# Antibody variants against a Kurthia GyrI-like protein

A loop phenylalanine is the most distinctive residue of this site on the GyrI-like small molecule binding domain protein from Kurthia. A histidine and a proline follow in the same loop, and helical residues lie nearby.

Target sequence: MIQLKSICEIRTNNFHDPDMAMKFDQLWNEATPYKLDGTVLYGVYSQYESNYKGDYTVGVYRESQIGDLNIDVNTAYKSYVVDHHDPMGVFKTWQKIWQEEDDGVINRAYTYDFEKYEADGTITIHIAIDTCL

Starting antibody Fv: VH: QVQLVQSGAEVKKPGSSVKVSCKASGYTSDLYWISWVRQAPGQGLEWIGGINLEVGTTNYNAKFQGRVTITVDKSTTTAYMELSSLRSEDTAVYFCARLDNRSGHIVLDVWGQGTTVTVSS VL: DIQMTQSPSSLSASVGDRVTITCKASQSIRYYLAWYQQKPGKAPKFLIYAASSLASGVPDRFSGSGSGTDFTLTISSLQPEDFATYFCQQYYKAPWTFGQGTKLEIK

Folding the sequences together gives this model.
């Protein structure tokens, strides 16, 4: 169980929001003080309208014992390591995830998915998986 | 590979309206969003707006809001752009284009052939 | 709206020349810039995204650079098929806007 406190949230769509770039830029700009402080940051994806082609909420979070969001990491997750030396590494990793979903390699639960930004620059993406047969 | 085929040229009088079609064919499973862009003779390109082909949600350039309606017929995978209250300055080639997300960058990578709309009295 | 201004508006060059086209945004768009090529009577052809990333199938004689407000498109050795009009486009925020174009003509 990870307890998270929100810093900022936006609502967008990867395929029909012409303001997507600006919204993500503004979202992560709000996290700058925490980034400079070396705080581990989480990009949390939730409130999916449908699948990855639909509208969603994305927020930047930090760990906090007074957090407003709890993620149960004891449920099934698939983790992906991002090439954090590639400035497009996060987006390329998401495109890989979408392709795996389209190919039936994974069955996404569409609950909470998150990116974890470690103080050392390491980035991982964690996808909730539906393991019910 | 997706292909976008547009309707034929139109000659219209001022004050009337025009409806241009954009039919997608080929591999359309990755076709999610169609944008409309116009080009006046000898001029640059102007984004009009676009539509989500699955849900029908639209986004418009505020310049055209109130005069433009973009719709979709999901059964034929065809998008439509209707521009009303036509003026001579609406004379242009109207393009539809597929939006694609490439590593977080939204680009117009596949274009229709264009539809010439001429507004003259 | 973010205004995109290209320079020059037209350019004459010979096959084999190196040409540079510039594009300036009225405010920072970071690297959310695309380049398109358009031949007379044809639809635009997508060339570059993210200021510098070549689209699939685009020859490597094309390159892009810049960030913030100032961007360039370079063709390192001009070929006969490269004579066209070139447009920059920002996709940082709505409405998406294009430069007025740079017409590249054979000398």
């Amino acid at each position: 169980m990870i307890q998270l406190k929100s810093i900022c949230e936006i609502r967008t769509n990867n395929f029909h929001d012409p303001d997507m770039a600006m919204k993500f830029d503004q979202l992560w700009n709000e996290a700058t003080p925490y980034k400079l402080d070396g705080t581990v940051l989480y990009g949390v994806y939730s409130q999916y309208e449908s699948n990855y082609k639909g509208d969603y909420t994305v927020g930047v979070y930090r760990e906090s014992q007074i957090g407003d969001l709890n993620i149960d990491v004891n449920t099934a997750y698939k983790s992906y390591v991002v090439d954090h030396h590639d400035p497009m590494g996060v987006f390329k990793t998401w495109q890989k995830i979408w392709q795996e979903e389209d190919d039936g390699v994974i069955n996404r639960a569409y609950t909470y998915d998150f990116e974890k930004y470690e103080a050392d620059g390491t980035i991982t993406i964690h996808i909730a998986i539906d393991t019910c047969l | 590979q997706v292909q976008l085929v547009q309707s034929g040229a139109e000659v219209k009088k001022p004050g009337s309206s025009v409806k241009v079609s954009c039919k997608a064919s080929g591999y359309t499973s990755d076709l999610y969003w169609i944008s409309w862009v116009r080009q006046a003779p000898g001029q640059g390109l102007e984004w009009i707006g676009g539509i989500n082909l699955e849900v029908g949600t639209t986004n418009y350039n505020a310049k055209f809001q109130g005069r433009v309606t973009i719709t979709v017929d999901k059964s034929t995978t065809t998008a439509y752009m209707e521009l009303s209250s036509l003026r001579s300055e609406d004379t242009a080639v109207y393009f539809c284009a597929r939006l694609d997300n490439r590593s977080g960058h939204i680009v117009l990578d596949v274009w229709g052939q264009g539809t010439t709309v001429t507004v003259s009295s | 709206d973010i205004q995109m201004t290209q320079s020059p508006s037209s350019l004459s060059a010979s096959v084999g020349d190196r040409v540079t086209i510039t594009c300036k945004a009225s405010q920072s768009i970071r690297y959310y810039l695309a380049w398109y090529q358009q031949k007379p009577g044809k639809a635009p052809k997508f060339l570059i995204y993210a200021a510098s990333s070549l689209a699939s199938g685009v020859p490597d004689r094309f390159s892009g650079s810049g960030s913030g407000t100032d961007f360039t498109l370079t063709i390192s050795s001009l070929q006969p098929e490269d004579f066209a009009t070139y447009f920059c486009q920002q996709y940082y925020k709505a409405p998406w806007t294009f430069g007025q174009g740079t017409k590249l003509e054979i000398k």

Every structure and binding outcome here is computed, not measured. Numbering runs sequentially along each chain, without an antibody numbering scheme. Antibody residues are marked heavy or light, and unmarked residues belong to the target. Each design is compared with the parent, the best sequence up to that point.

1. Light Y32W enlarges a CDR-L1 tyrosine that rests against helical A21. The mutant should bind the target less avidly than the parent, and the tyrosine stays. The model cannot place the variant reliably, so its contacts are unknown. An indole may be too bulky this close to the helix.

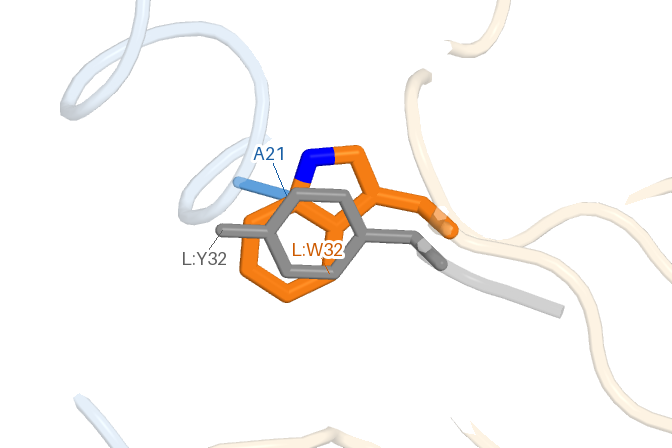
Light Y32W beside target A21, with the old side chain gray, the new one orange and the target in blue. Throughout, dashed lines are the polar contacts of just the one model drawn; the text goes by what most predictions agree on, which may be fewer bonds.

2. Light Y92F removes the hydroxyl from a CDR-L3 tyrosine that touches A21, M22 and D25, hydrogen-bonds to D25 and pairs backbone to backbone with M22. What it does, basically, is reduce predicted binding, so it is dropped. The resulting pose is uncertain, but since phenylalanine keeps the ring, losing the bond to D25 is the likely cost.

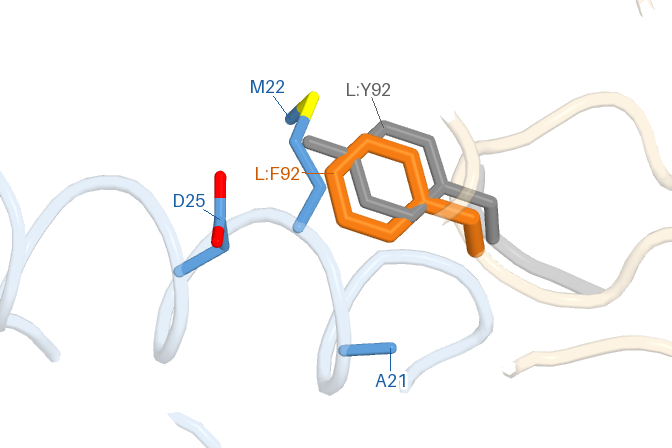
Light Y92F with target A21, M22 and D25.

3. Heavy Y32D puts aspartate in place of a CDR-H1 tyrosine lying against F15 and K53. It yields a binder expected to grip the target less firmly than the parent, and is not kept. No dependable complex emerges. Any attraction to K53 probably fails to repay the loss of the ring's packing.

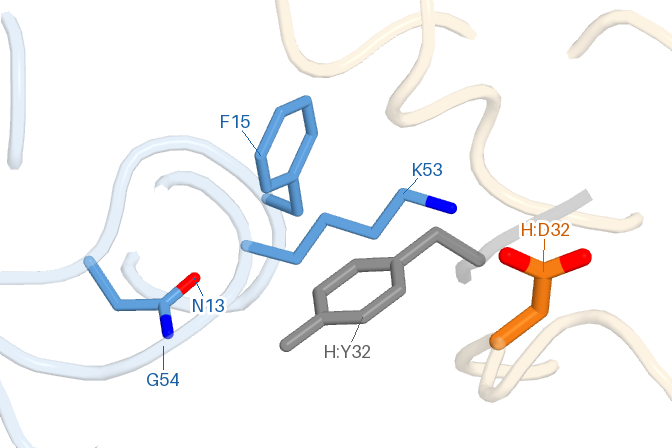
Heavy Y32D with target N13, F15, K53 and G54.

4. Light A94P changes a CDR-L3 alanine that touches P18 and hydrogen-bonds through its backbone to D19. Predicted engagement of the target wanes, and alanine remains. The new contacts are unresolved. Proline has no amide hydrogen and restricts the backbone, so it may break the D19 bond or distort the loop.

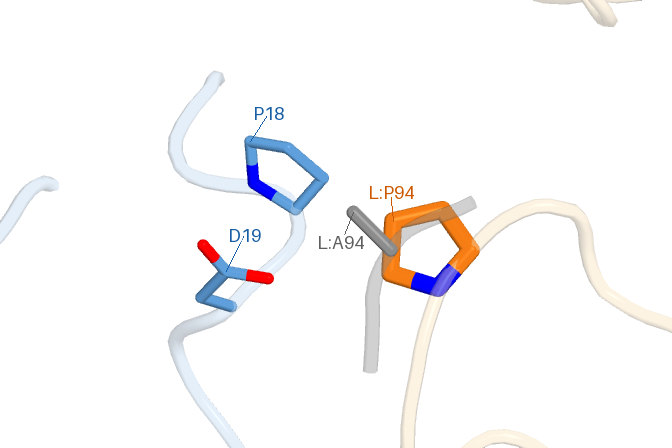
Light A94P with target P18 and D19.

5. Heavy N59L replaces a CDR-H2 asparagine that hydrogen-bonds to the H16 backbone and leans on P18. The mutant should bind less avidly than the parent, which stands. Its placement is unreliable, but leucine is close to asparagine in size, which points to the missing amide as the cause.

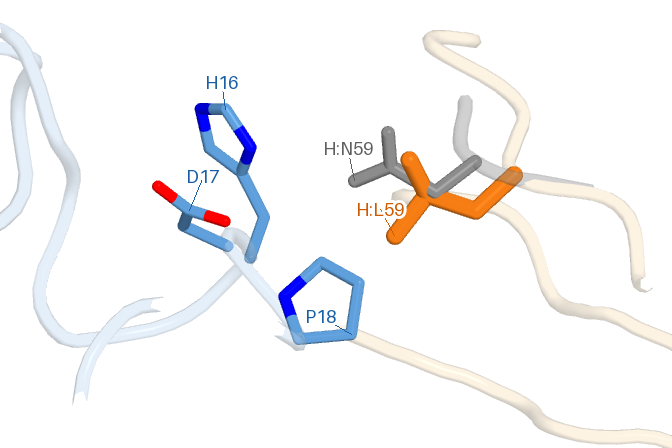
Heavy N59L with target H16, D17 and P18.

6. Heavy N101I alters a CDR-H3 asparagine that hydrogen-bonds to the N14 backbone, touches F15 and bonds through its own backbone to Q95. Its computed effect is to reduce binding, and it is set aside. The model settles on no clear arrangement. Extra hydrophobic surface near F15 presumably cannot replace the bond to N14.

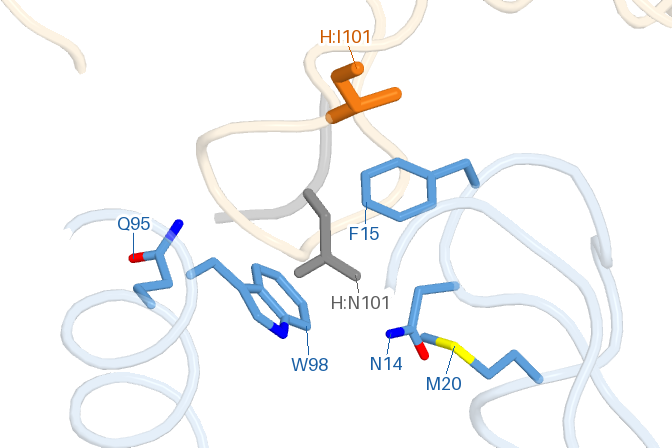
Heavy N101I with target N14, F15, M20, Q95 and W98.

7. Heavy N59F puts an aromatic ring where asparagine meets the H16 backbone and P18. This yields a binder predicted to grip less firmly than the parent, so asparagine stays. There is no trustworthy structure to inspect. A ring could in principle stack on proline, but like leucine it cannot supply the hydrogen bond, which may explain both results.

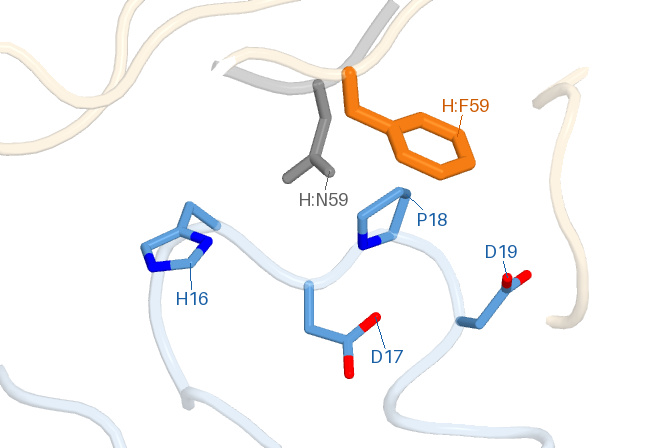
Heavy N59F with target H16, D17, P18 and D19.

8. Light K93L exchanges a CDR-L3 lysine lying along M22 for leucine. Modelled engagement weakens, and the parent is retained. The variant's binding mode is unclear, and the original contact does not explain the result, since leucine ordinarily suits a methionine neighbour.

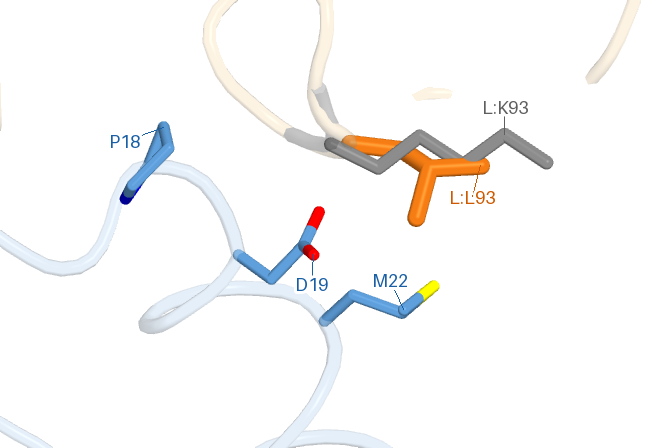
Light K93L laid onto the parent's pose, with target P18, D19 and M22.

9. Heavy S103Y enlarges a CDR-H3 serine whose only partner is M88. The mutant should bind far more avidly than the parent, and becomes the new parent. Tyrosine keeps M88 and reaches helical F91, K92 and Q95. Elsewhere, heavy N101 gains packing against N14, heavy I106 adds N14 and F15, and heavy T57 loses H16. The ring probably covers helical surface that serine cannot reach, and may also seat CDR-H3 better against the target loop.

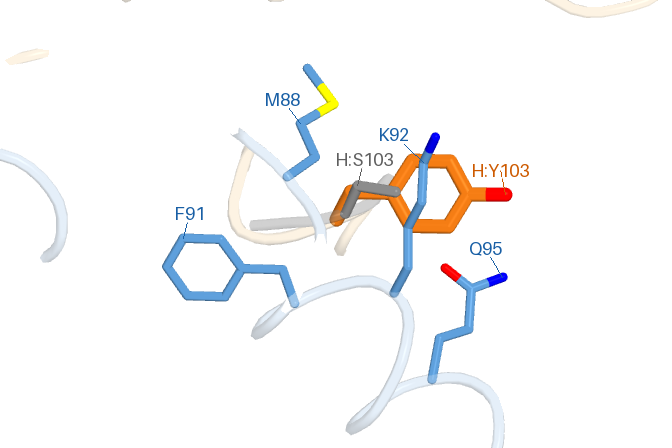
Heavy S103Y with target M88, F91, K92 and Q95.

10. Heavy N59I introduces a branched hydrocarbon where asparagine now touches both H16 and P18 and still bonds to the H16 backbone. What it does is sharply reduce predicted binding, and it is dropped. The complex cannot be modelled with confidence. Leucine, phenylalanine and isoleucine differ in shape but all lack polar groups, which suggests that the hydrogen bond is what matters.

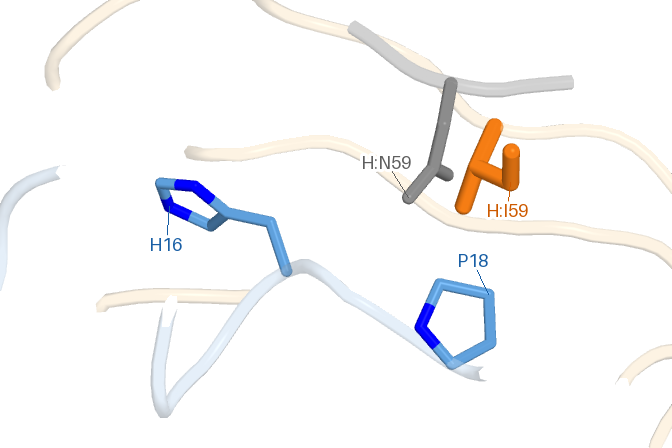
Heavy N59I with target H16 and P18.

11. Heavy I106L moves the branch point of a CDR-H3 side chain in contact with N14, F15 and M20. It yields a binder expected to grip far more firmly than the parent, and is carried forward. Leucine keeps F15 and M20 but leaves N14, and heavy N101 also stops packing against N14. These losses do not explain the gain. Leucine may fit between the two hydrophobic residues with less strain.

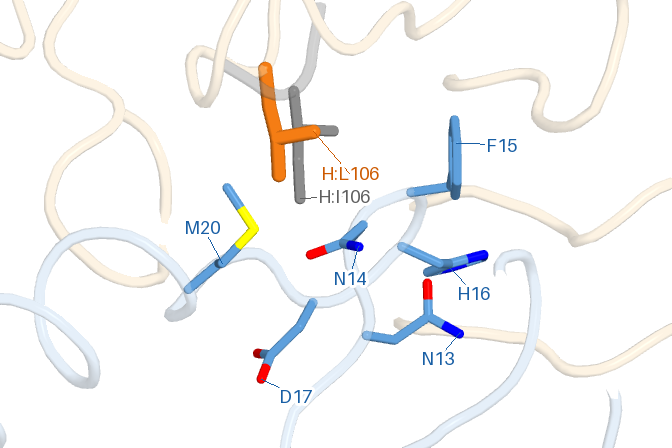
Heavy I106L with target N14, F15, M20 and neighbouring loop residues.

12. Heavy W33S shrinks a CDR-H1 tryptophan that, in this parent, rests against H16. Predicted engagement intensifies, and the mutation joins the parent. Serine gives up the H16 contact and hydrogen-bonds to the F15 backbone, while heavy N52 gains contact with H16. A small polar group seems to suit the loop's accessible backbone better than a bulky ring.

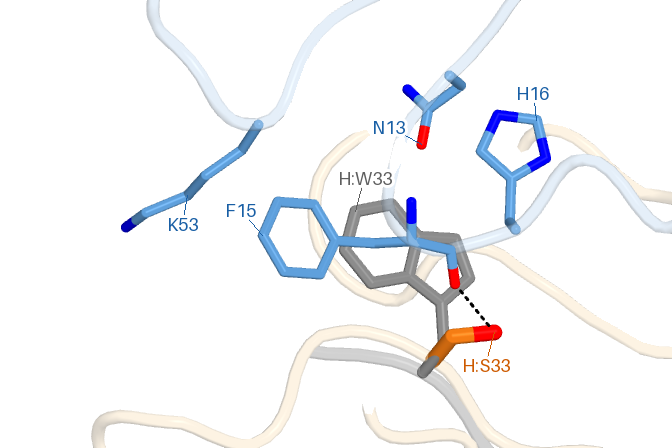
Heavy W33S with target N13, F15, H16 and K53.

13. Heavy N101E puts a longer, charged side chain in place of the asparagine that touches F15 and bonds with N14 and Q95. The mutant should bind less avidly than the parent, and is not kept. Glutamate retains F15 and hydrogen-bonds to Q95, and heavy S33 gains a bond to H16. However, the bond to the N14 backbone is gone, as is the one from the antibody backbone to Q95. Together with the isoleucine result, this suggests that the N14 bond is hard to replace.

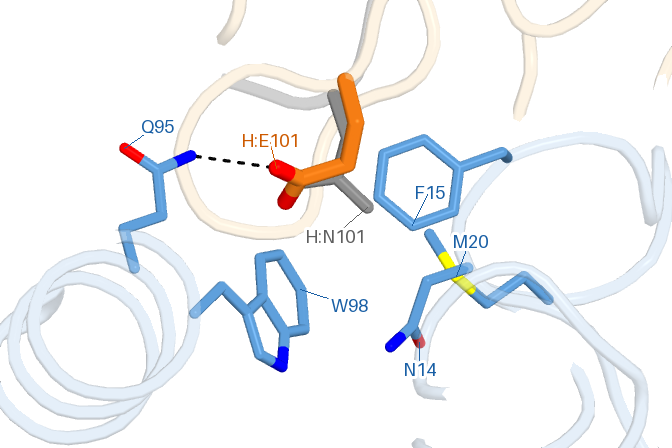
Heavy N101E with target N14, F15, M20, Q95 and W98.

14. Heavy V55S substitutes serine for a CDR-H2 valine that only grazes E49. It basically leaves predicted binding as it was, and the parent keeps valine. Serine finds no lasting partner on the target, so the position is probably too peripheral for this exchange to matter.

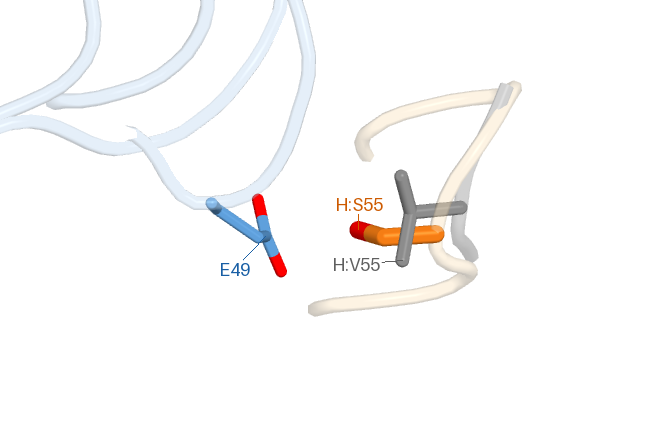
Heavy V55S with target E49.

The best design is heavy W33S/S103Y/I106L. Its interface is modelled with confidence, and it is predicted to bind far better than the starting antibody.

Final sequence: VH: QVQLVQSGAEVKKPGSSVKVSCKASGYTSDLYSISWVRQAPGQGLEWIGGINLEVGTTNYNAKFQGRVTITVDKSTTTAYMELSSLRSEDTAVYFCARLDNRYGHLVLDVWGQGTTVTVSS VL: DIQMTQSPSSLSASVGDRVTITCKASQSIRYYLAWYQQKPGKAPKFLIYAASSLASGVPDRFSGSGSGTDFTLTISSLQPEDFATYFCQQYYKAPWTFGQGTKLEIK

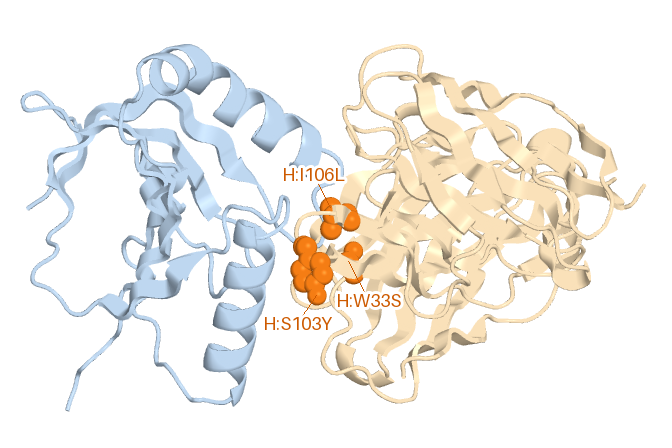
The whole final complex, with the target pale blue, the antibody pale orange and the side chains of heavy W33S/S103Y/I106L as orange spheres.

The predictions favor a binder that surrounds the target loop's side chains while hydrogen-bonding to its backbone. Around F15, they favor tyrosine at heavy 32 and leucine over isoleucine at heavy 106, which also covers M20. For the backbone, they favor short polar residues: asparagine at heavy 101 for N14, serine at heavy 33 for F15 and asparagine at heavy 59 for H16. Heavy W47 and light W96 meet P18, though neither is varied here.

Beyond that loop, the predictions favor a large aromatic side chain at heavy 103, where tyrosine spans M88, F91, K92 and Q95. Along D19 to D25, they favor keeping light Y32, Y92, K93 and A94, with light R30 supplying an untested salt bridge to D25. They disfavor hydrophobic replacements for either asparagine, acidic residues at heavy 32 or heavy 101, a larger ring at light 32, loss of the light 92 hydroxyl, leucine at light 93 and proline at light 94.